# Single substitutions in a minibinder against the ribonuclease P protein component

Target sequence: MPGAAFGKNRRLLKSSDYTEVFDNNSVRVAHPNLLILSQPNGTETSRLGLVIGKKNVPTAVARNKIKRVVRETFRLTELPVAVDLVFLARKDLGKLSSAELAALIRQSWGRLTARLNKEINRDA

Starting binder sequence: EEYFHIDFGPEVVIAIRVLPLPKGRALVTLFIFYDDGRAETKSLVVPNDKPPIDLAAQVLRANGFDPGDNVEPIEIQ

Backbone model:
Amino acid sequence: MPGAAFGKNRRLLKSSDYTEVFDNNSVRVAHPNLLILSQPNGTETSRLGLVIGKKNVPTAVARNKIKRVVRETFRLTELPVAVDLVFLARKDLGKLSSAELAALIRQSWGRLTARLNKEINRDA
Amino acid sequence: EEYFHIDFGPEVVIAIRVLPLPKGRALVTLFIFYDDGRAETKSLVVPNDKPPIDLAAQVLRANGFDPGDNVEPIEIQ
Repeated sequence: MPGAAFGKNRRLLKSSDYTEVFDNNSVRVAHPNLLILSQPNGTETSRLGLVIGKKNVPTAVARNKIKRVVRETFRLTELPVAVDLVFLARKDLGKLSSAELAALIRQSWGRLTARLNKEINRDA
Repeated sequence: EEYFHIDFGPEVVIAIRVLPLPKGRALVTLFIFYDDGRAETKSLVVPNDKPPIDLAAQVLRANGFDPGDNVEPIEIQ
């Protein structure tokens, strides 16, 4: 089935959306250069919020590259349950080469997938 | 309300929420995320007598974290 229209419904748009994830994240991926927080959202569509700060990633070129890679890889990733996600860029993420960045982010989606599957199976 | 974040080396990253309350107070919440995937939350109500970023730094210090000038706002769209 085609998903919902790409755009606003694939993004966390309001401060309250971020608040819900910070308060209620049940599955996390931690890495020295990134943090992913997630909670199931009870829908059929995952949504992504980005936190890419100027102190952690000083150049606009690097921040825009990170946004693009995260959004593109998110779009291609099938998660076992629809989640609201916050992706947080940590110190030195912008210093990775394009190949290293893409590999790390894809690996992080894989870790998220594995951990979401583990949580689903714990309820069985 | 306003959100901030700060890295403390590879082991800890903290998100901070500053929520204004009535009667000149603010609730400051630390969301603490460890490198092994654990998380914990600590909160403190403080006088709302300085900019939110400085309240975040104040509560970080009260909880044993030395923020220096490294607290950064989270831009929420």

The target is the ribonuclease P protein component from an unclassified member of the Porticoccaceae, and the binder has 77 residues. The site combines a hydrophobic patch, including target Y18, F22, L35, L37 and V51, with basic residues such as R28, K54, K55, R90 and K91. The binder meets it with several strands and their neighbouring loops.

All structures and effects described here are computed predictions, and none has been confirmed by experiment. Each trial makes one substitution in the template, meaning the best design so far, which is initially the starting binder.

## Trial 1: V13E

V13, in strand 2 of the binder, rests against target R90. When the binder is altered by V13E, its predicted grip on the target loosens, and the template keeps valine.

E13 forms a salt bridge with target R90 and also touches L35. The cost of partly burying a carboxylate beside a hydrophobic residue may outweigh the new charge pair.

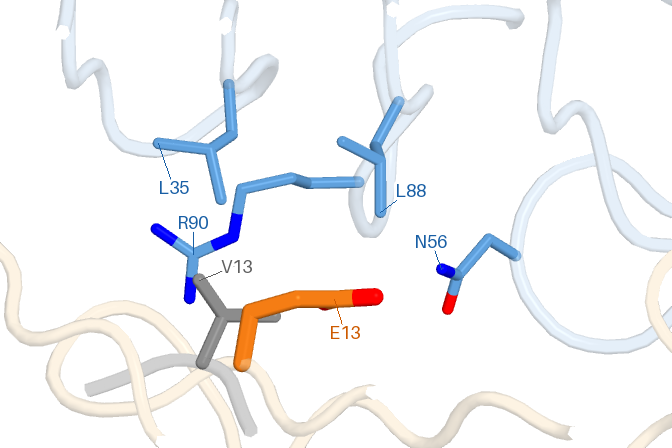
V13E, with the old side chain in gray, the new one in orange, and target L35, N56, L88 and R90 in blue. Here and below, any dashes link polar atoms that lie close in one sampled model; the discussion ignores those that don't recur across predictions.

## Trial 2: E72R

Binder loop residue E72 lies along target G53, K54 and K55 and hydrogen bonds to the backbone of K54, K55 and N56. E72R is predicted to give a far poorer binder than the template and is set aside.

R72 touches only target K55, and the backbone of binder D69 loses its bond to that lysine. Arginine cannot replace a carboxylate as an acceptor for backbone amides, and the nearby lysines probably repel it.

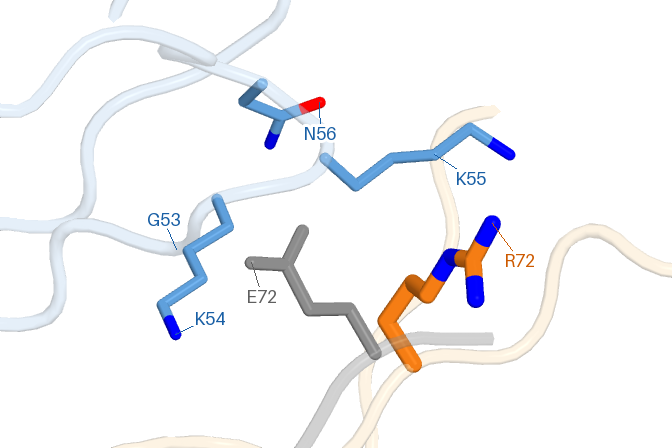
E72R beside target G53, K54, K55 and N56.

## Trial 3: V12M

V12, in strand 2, hydrogen bonds through its backbone to target R90. Per the model, V12M probably enhances recognition of the target, and the variant becomes the template.

M12 keeps the same bond, so its own contacts do not explain the gain. Elsewhere, binder I74 reaches target F22 and binder Q77 bonds to target K67, which may reflect a small change in how the binder sits.

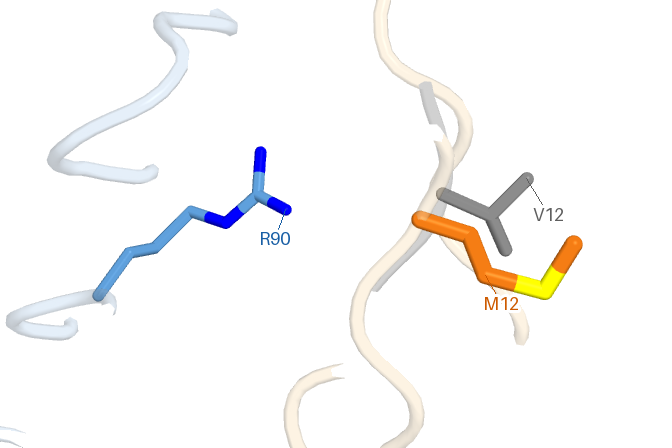
V12M near target R90.

## Trial 4: D7E

D7, in strand 1, lies against target R90 and K91, with a salt bridge to the former and a hydrogen bond to the backbone of the latter. Compared with the template, D7E is much weaker in predicted binding and is dropped.

E7 retains both polar interactions and adds a hydrogen bond to target N56. However, it no longer packs against target K91, and binder H5, M12 and V13 lose contacts with target V51, R90 and L88, respectively. The extra methylene plausibly pushes the adjoining strands away from the target.

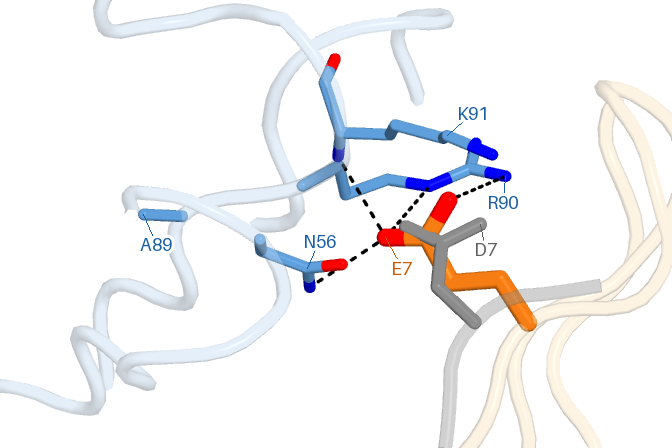
D7E among target N56, A89, R90 and K91.

## Trial 5: A39D

A39, in strand 4, sits against target R28. Relative to the template, A39D is expected to be detrimental to binding, so alanine stays.

D39 gains a salt bridge to target R28 and a hydrogen bond to N25. The binder's backbone bond to target R28 moves from G37 to Y34, while binder M12 and R17 lose their links to target R90 and D23. Accommodating the larger, charged side chain appears to cost more than it returns.

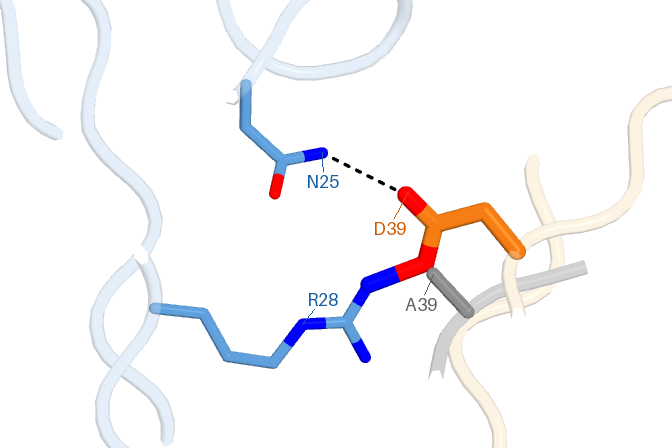
A39D with target N25 and R28.

## Trial 6: Q77Y

The binder's C-terminal residue, Q77, hydrogen bonds to target K67. Altering it by Q77Y loosens the modelled grip, and the template is unchanged.

Y77 gives up that bond and only grazes target L12 and Y18. A rigid aromatic ring may fit this chain end poorly, finding too little surface to bury itself against.

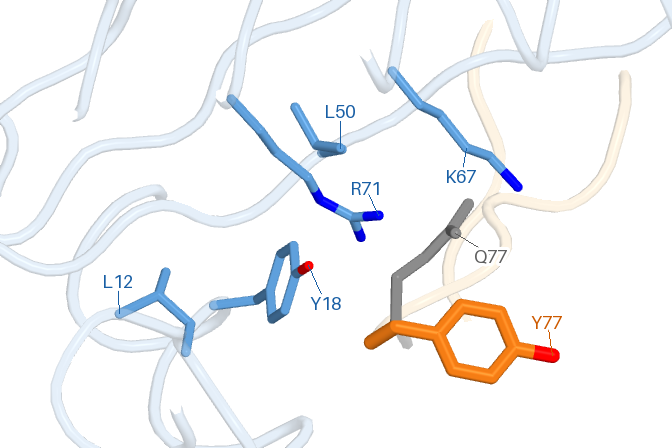
Q77Y with target L12, Y18, L50, K67 and R71.

## Trial 7: Q77R

Q77R replaces the same terminal glutamine, the partner of target K67. The predicted result is a binder on par with the template, and it is not carried forward.

R77 also lacks the bond and merely brushes target L13 and K14, but binder I76 gains contact with K14. The bond therefore seems dispensable, and a flexible polar side chain may be sufficient here.

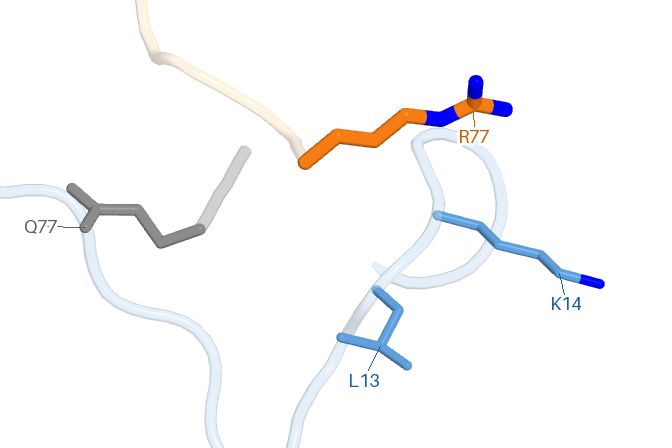
Q77R near target L13 and K14, with the old binder laid onto the new pose.

## Trial 8: G9P

G9, in the loop between strands 1 and 2, makes a backbone hydrogen bond to target R90. According to the model, G9P probably improves recognition, and it joins V12M in the template.

P9 packs against target K91 in place of binder D7, and the backbone of binder P10 takes over the bond to target R90. Proline may help both by adding nonpolar contact and by stiffening the turn.

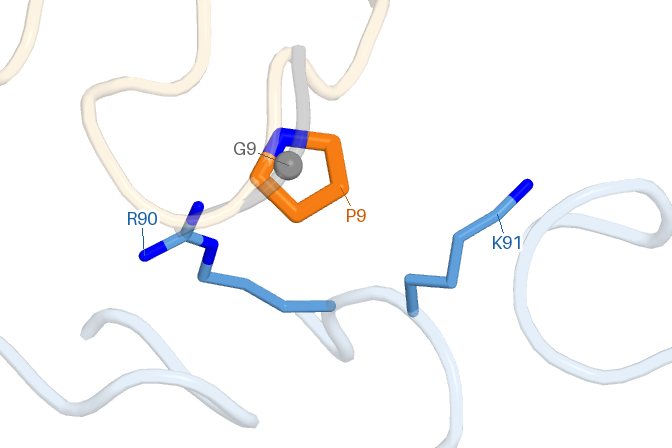
G9P beside target R90 and K91.

## Trial 9: M12D

M12, in strand 2, engages target R90 through its backbone. Against the template, M12D gives far weaker computed binding, and methionine is retained.

D12 is scarcely in contact with target R90, and binder E1, P10 and R17 lose polar links to target T19, R90 and D23, respectively. Aspartate suits strands less well than valine or methionine and is not hydrophobic, so it may unsettle the binder's local structure.

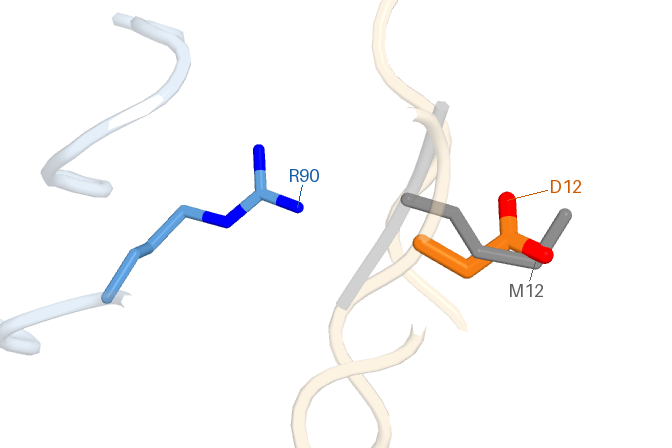
M12D near target R90.

## Trial 10: D35Q

Binder loop residue D35 has only marginal contact with target A30. D35Q is predicted to be neutral for binding relative to the template and is not adopted.

Q35 leans on target P32. The position seems peripheral enough that trading a charge for this contact matters little.

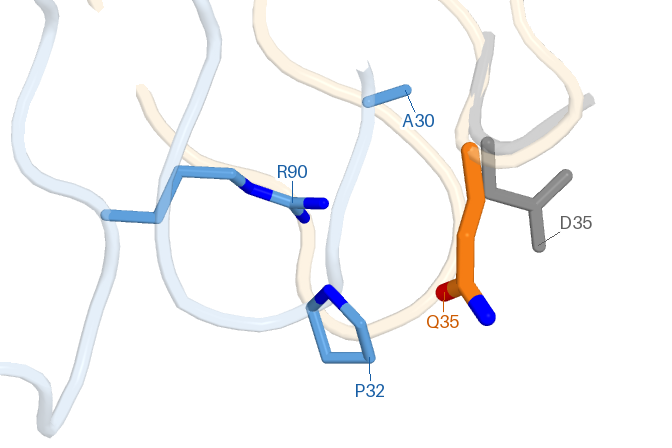
D35Q with target A30, P32 and R90.

## Trial 11: R17V

R17, in strand 2, forms a salt bridge with target D23. With R17V, the binder's predicted grip stays about as it was, and the template keeps arginine.

V17 only skims target T19. Binder E1 loses its bond to T19, and binder Y3 exchanges contact with target F22 for S15. The salt bridge apparently contributes little, as is common for charge pairs accessible to water.

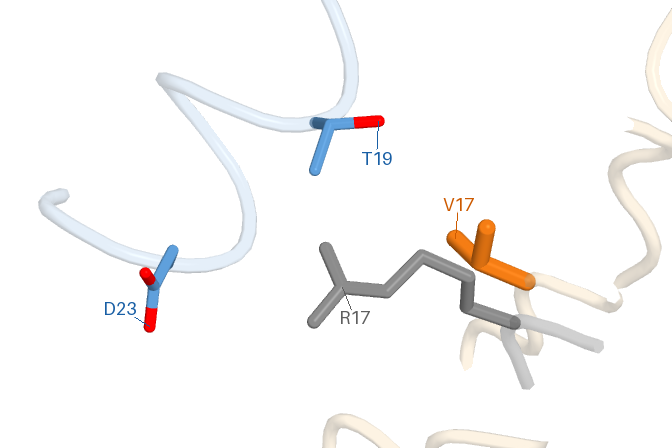
R17V opposite target T19 and D23.

## Trial 12: Y3Q

Y3, in strand 1, packs against target T19 and F22 and hydrogen bonds to T19. Y3Q is expected to make a much poorer binder than the template and is discarded.

The variant cannot be placed reliably on the target, so its contacts are unknown. One possible reading is that the position needs hydrophobic bulk, which glutamine does not supply.

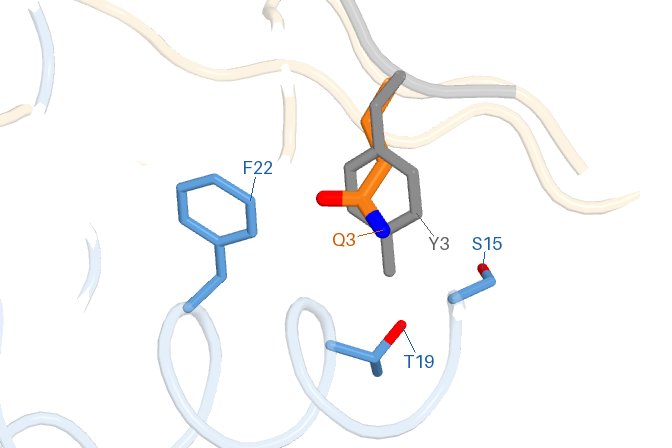
Y3Q with target S15, T19 and F22, the variant laid onto the earlier design's pose.

## Trial 13: F33M

F33, in strand 3, fits against target F22, R28, L35 and L37. Per the model, F33M probably impairs recognition severely, so phenylalanine remains.

M33 reaches only target L35 and L37. Binder P10, V13 and R17 also lose contacts, although Y3 and D35 gain others. A narrow, flexible side chain presumably cannot span the patch as the flat ring does.

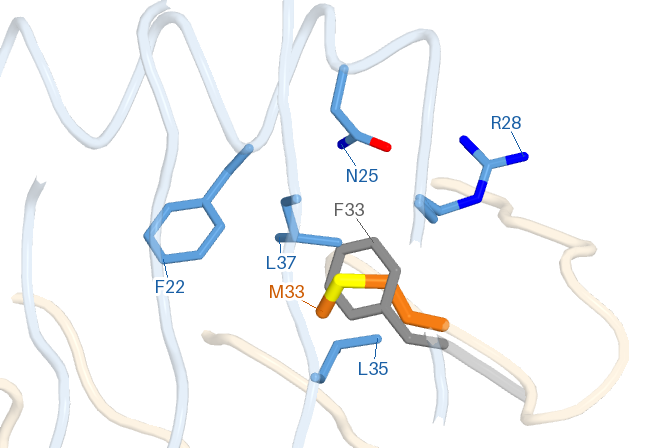
F33M among target F22, N25, R28, L35 and L37.

## Trial 14: P10Y

Binder loop residue P10 bonds to target R90 through its backbone. P10Y and the template are roughly equivalent in predicted binding, and proline is kept.

Y10 loses that bond but touches target P32, while binder D35 forms a salt bridge with target R90. These changes may offset one another.

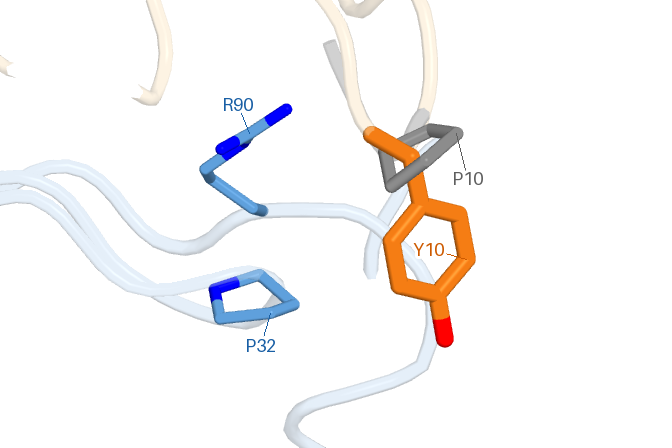
P10Y with target P32 and R90.

## Trial 15: I76L

I76, in the binder's C-terminal loop, contacts target K14, S15 and Y18. I76L is modelled as likely neutral for binding, and the template stands.

L76 retains contact with target S15 and Y18, though not K14. Either branched hydrophobic side chain seems adequate to cover this part of the helix.

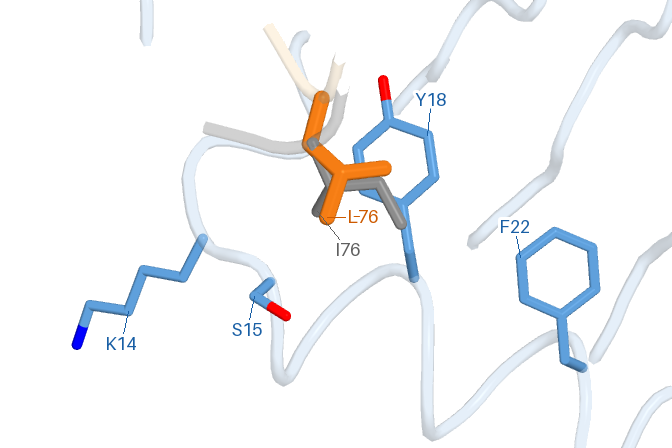
I76L with target K14, S15, Y18 and F22.

## Trial 16: E72T

In the current template, loop residue E72 lies along target G53, K54 and K55 and bonds to the backbone of both lysines. The substitution E72T greatly loosens the predicted grip and is rejected.

T72 keeps only a contact with target K55. Since uncharged threonine shares this outcome with arginine, repulsion alone is an unlikely explanation. The target loop probably needs a carboxylate that can reach its backbone.

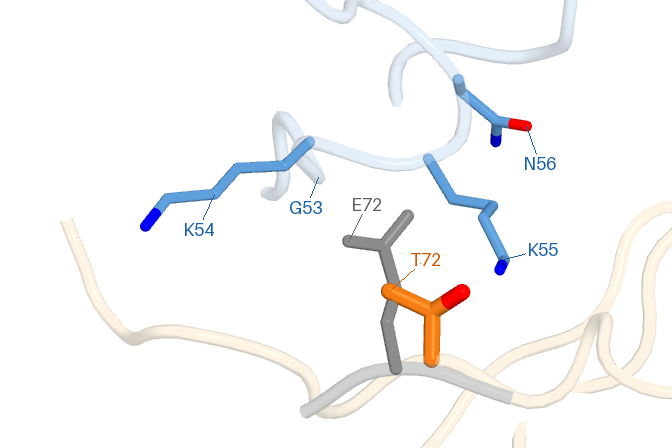
E72T beside target G53, K54, K55 and N56.

## Trial 17: Y3L

Y3L removes the strand 1 tyrosine that contacts target F22 and hydrogen bonds to T19. The variant is predicted to be a better binder than the template and replaces it.

L3 settles against target S15 and Y18, and binder E1 gains hydrogen bonds to target S15 and the backbone of S16. Binder V13, R17 and I76 lose contacts with target L88, D23 and S15, respectively. Together with Y3Q, this suggests that hydrophobic fit against the helix matters more than an aromatic ring or a side-chain hydrogen bond.

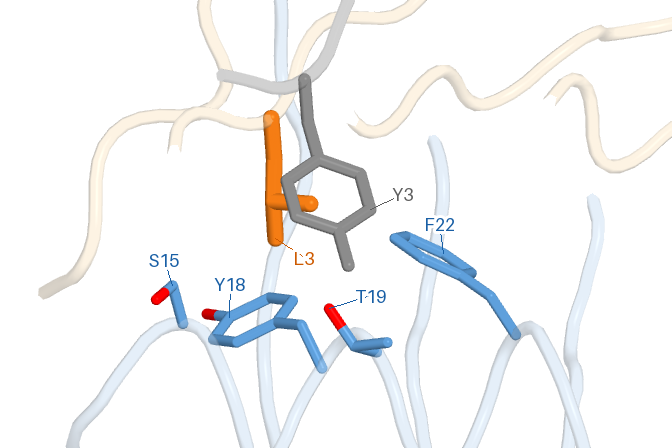
Y3L with target S15, Y18, T19 and F22.

## The design with V12M, G9P and Y3L

The best design carries V12M, G9P and Y3L. Its predicted binding is far better than that of the starting binder, and its interface is modelled with confidence.

Final binder sequence: EELFHIDFPPEMVIAIRVLPLPKGRALVTLFIFYDDGRAETKSLVVPNDKPPIDLAAQVLRANGFDPGDNVEPIEIQ

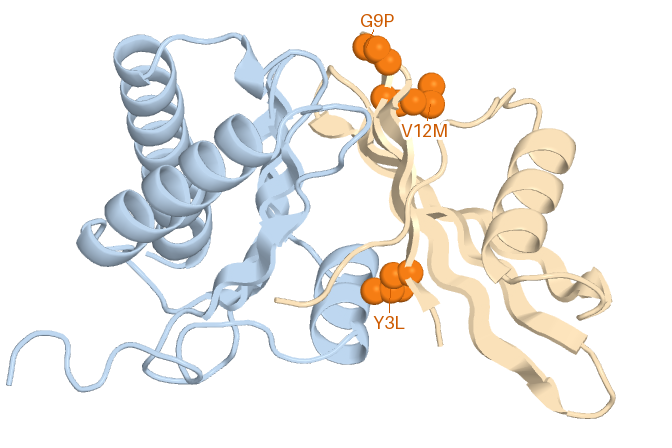
The final complex, with the target in pale blue, the binder in pale orange and the side chains that differ from the start as orange spheres.

## What this target wants from a binder

The predictions favor a nonpolar binder face over the target's hydrophobic patch: an aromatic ring at position 33, leucine at 3, and isoleucine or leucine at 76. Binder A15, F31 and I74 complete this face, although they are untested. Two binder carboxylates are favored as anchors, E72 on the backbone of target K54 and K55, and the shorter D7 at target R90 and K91. Nearby, the binder does best with proline at 9 and methionine at 12, the latter probably acting indirectly.

Binder positions 10, 17 and 35 tolerate the substitutions tried, and 77 accepts glutamine or arginine but fares worse with tyrosine. The predictions disfavor lengthening D7, removing the carboxylate at 72 or the ring at 33, and placing glutamine at 3. They also disfavor acidic residues at 12, 13 and 39: even on this basic target, a new salt bridge does not ensure better predicted binding.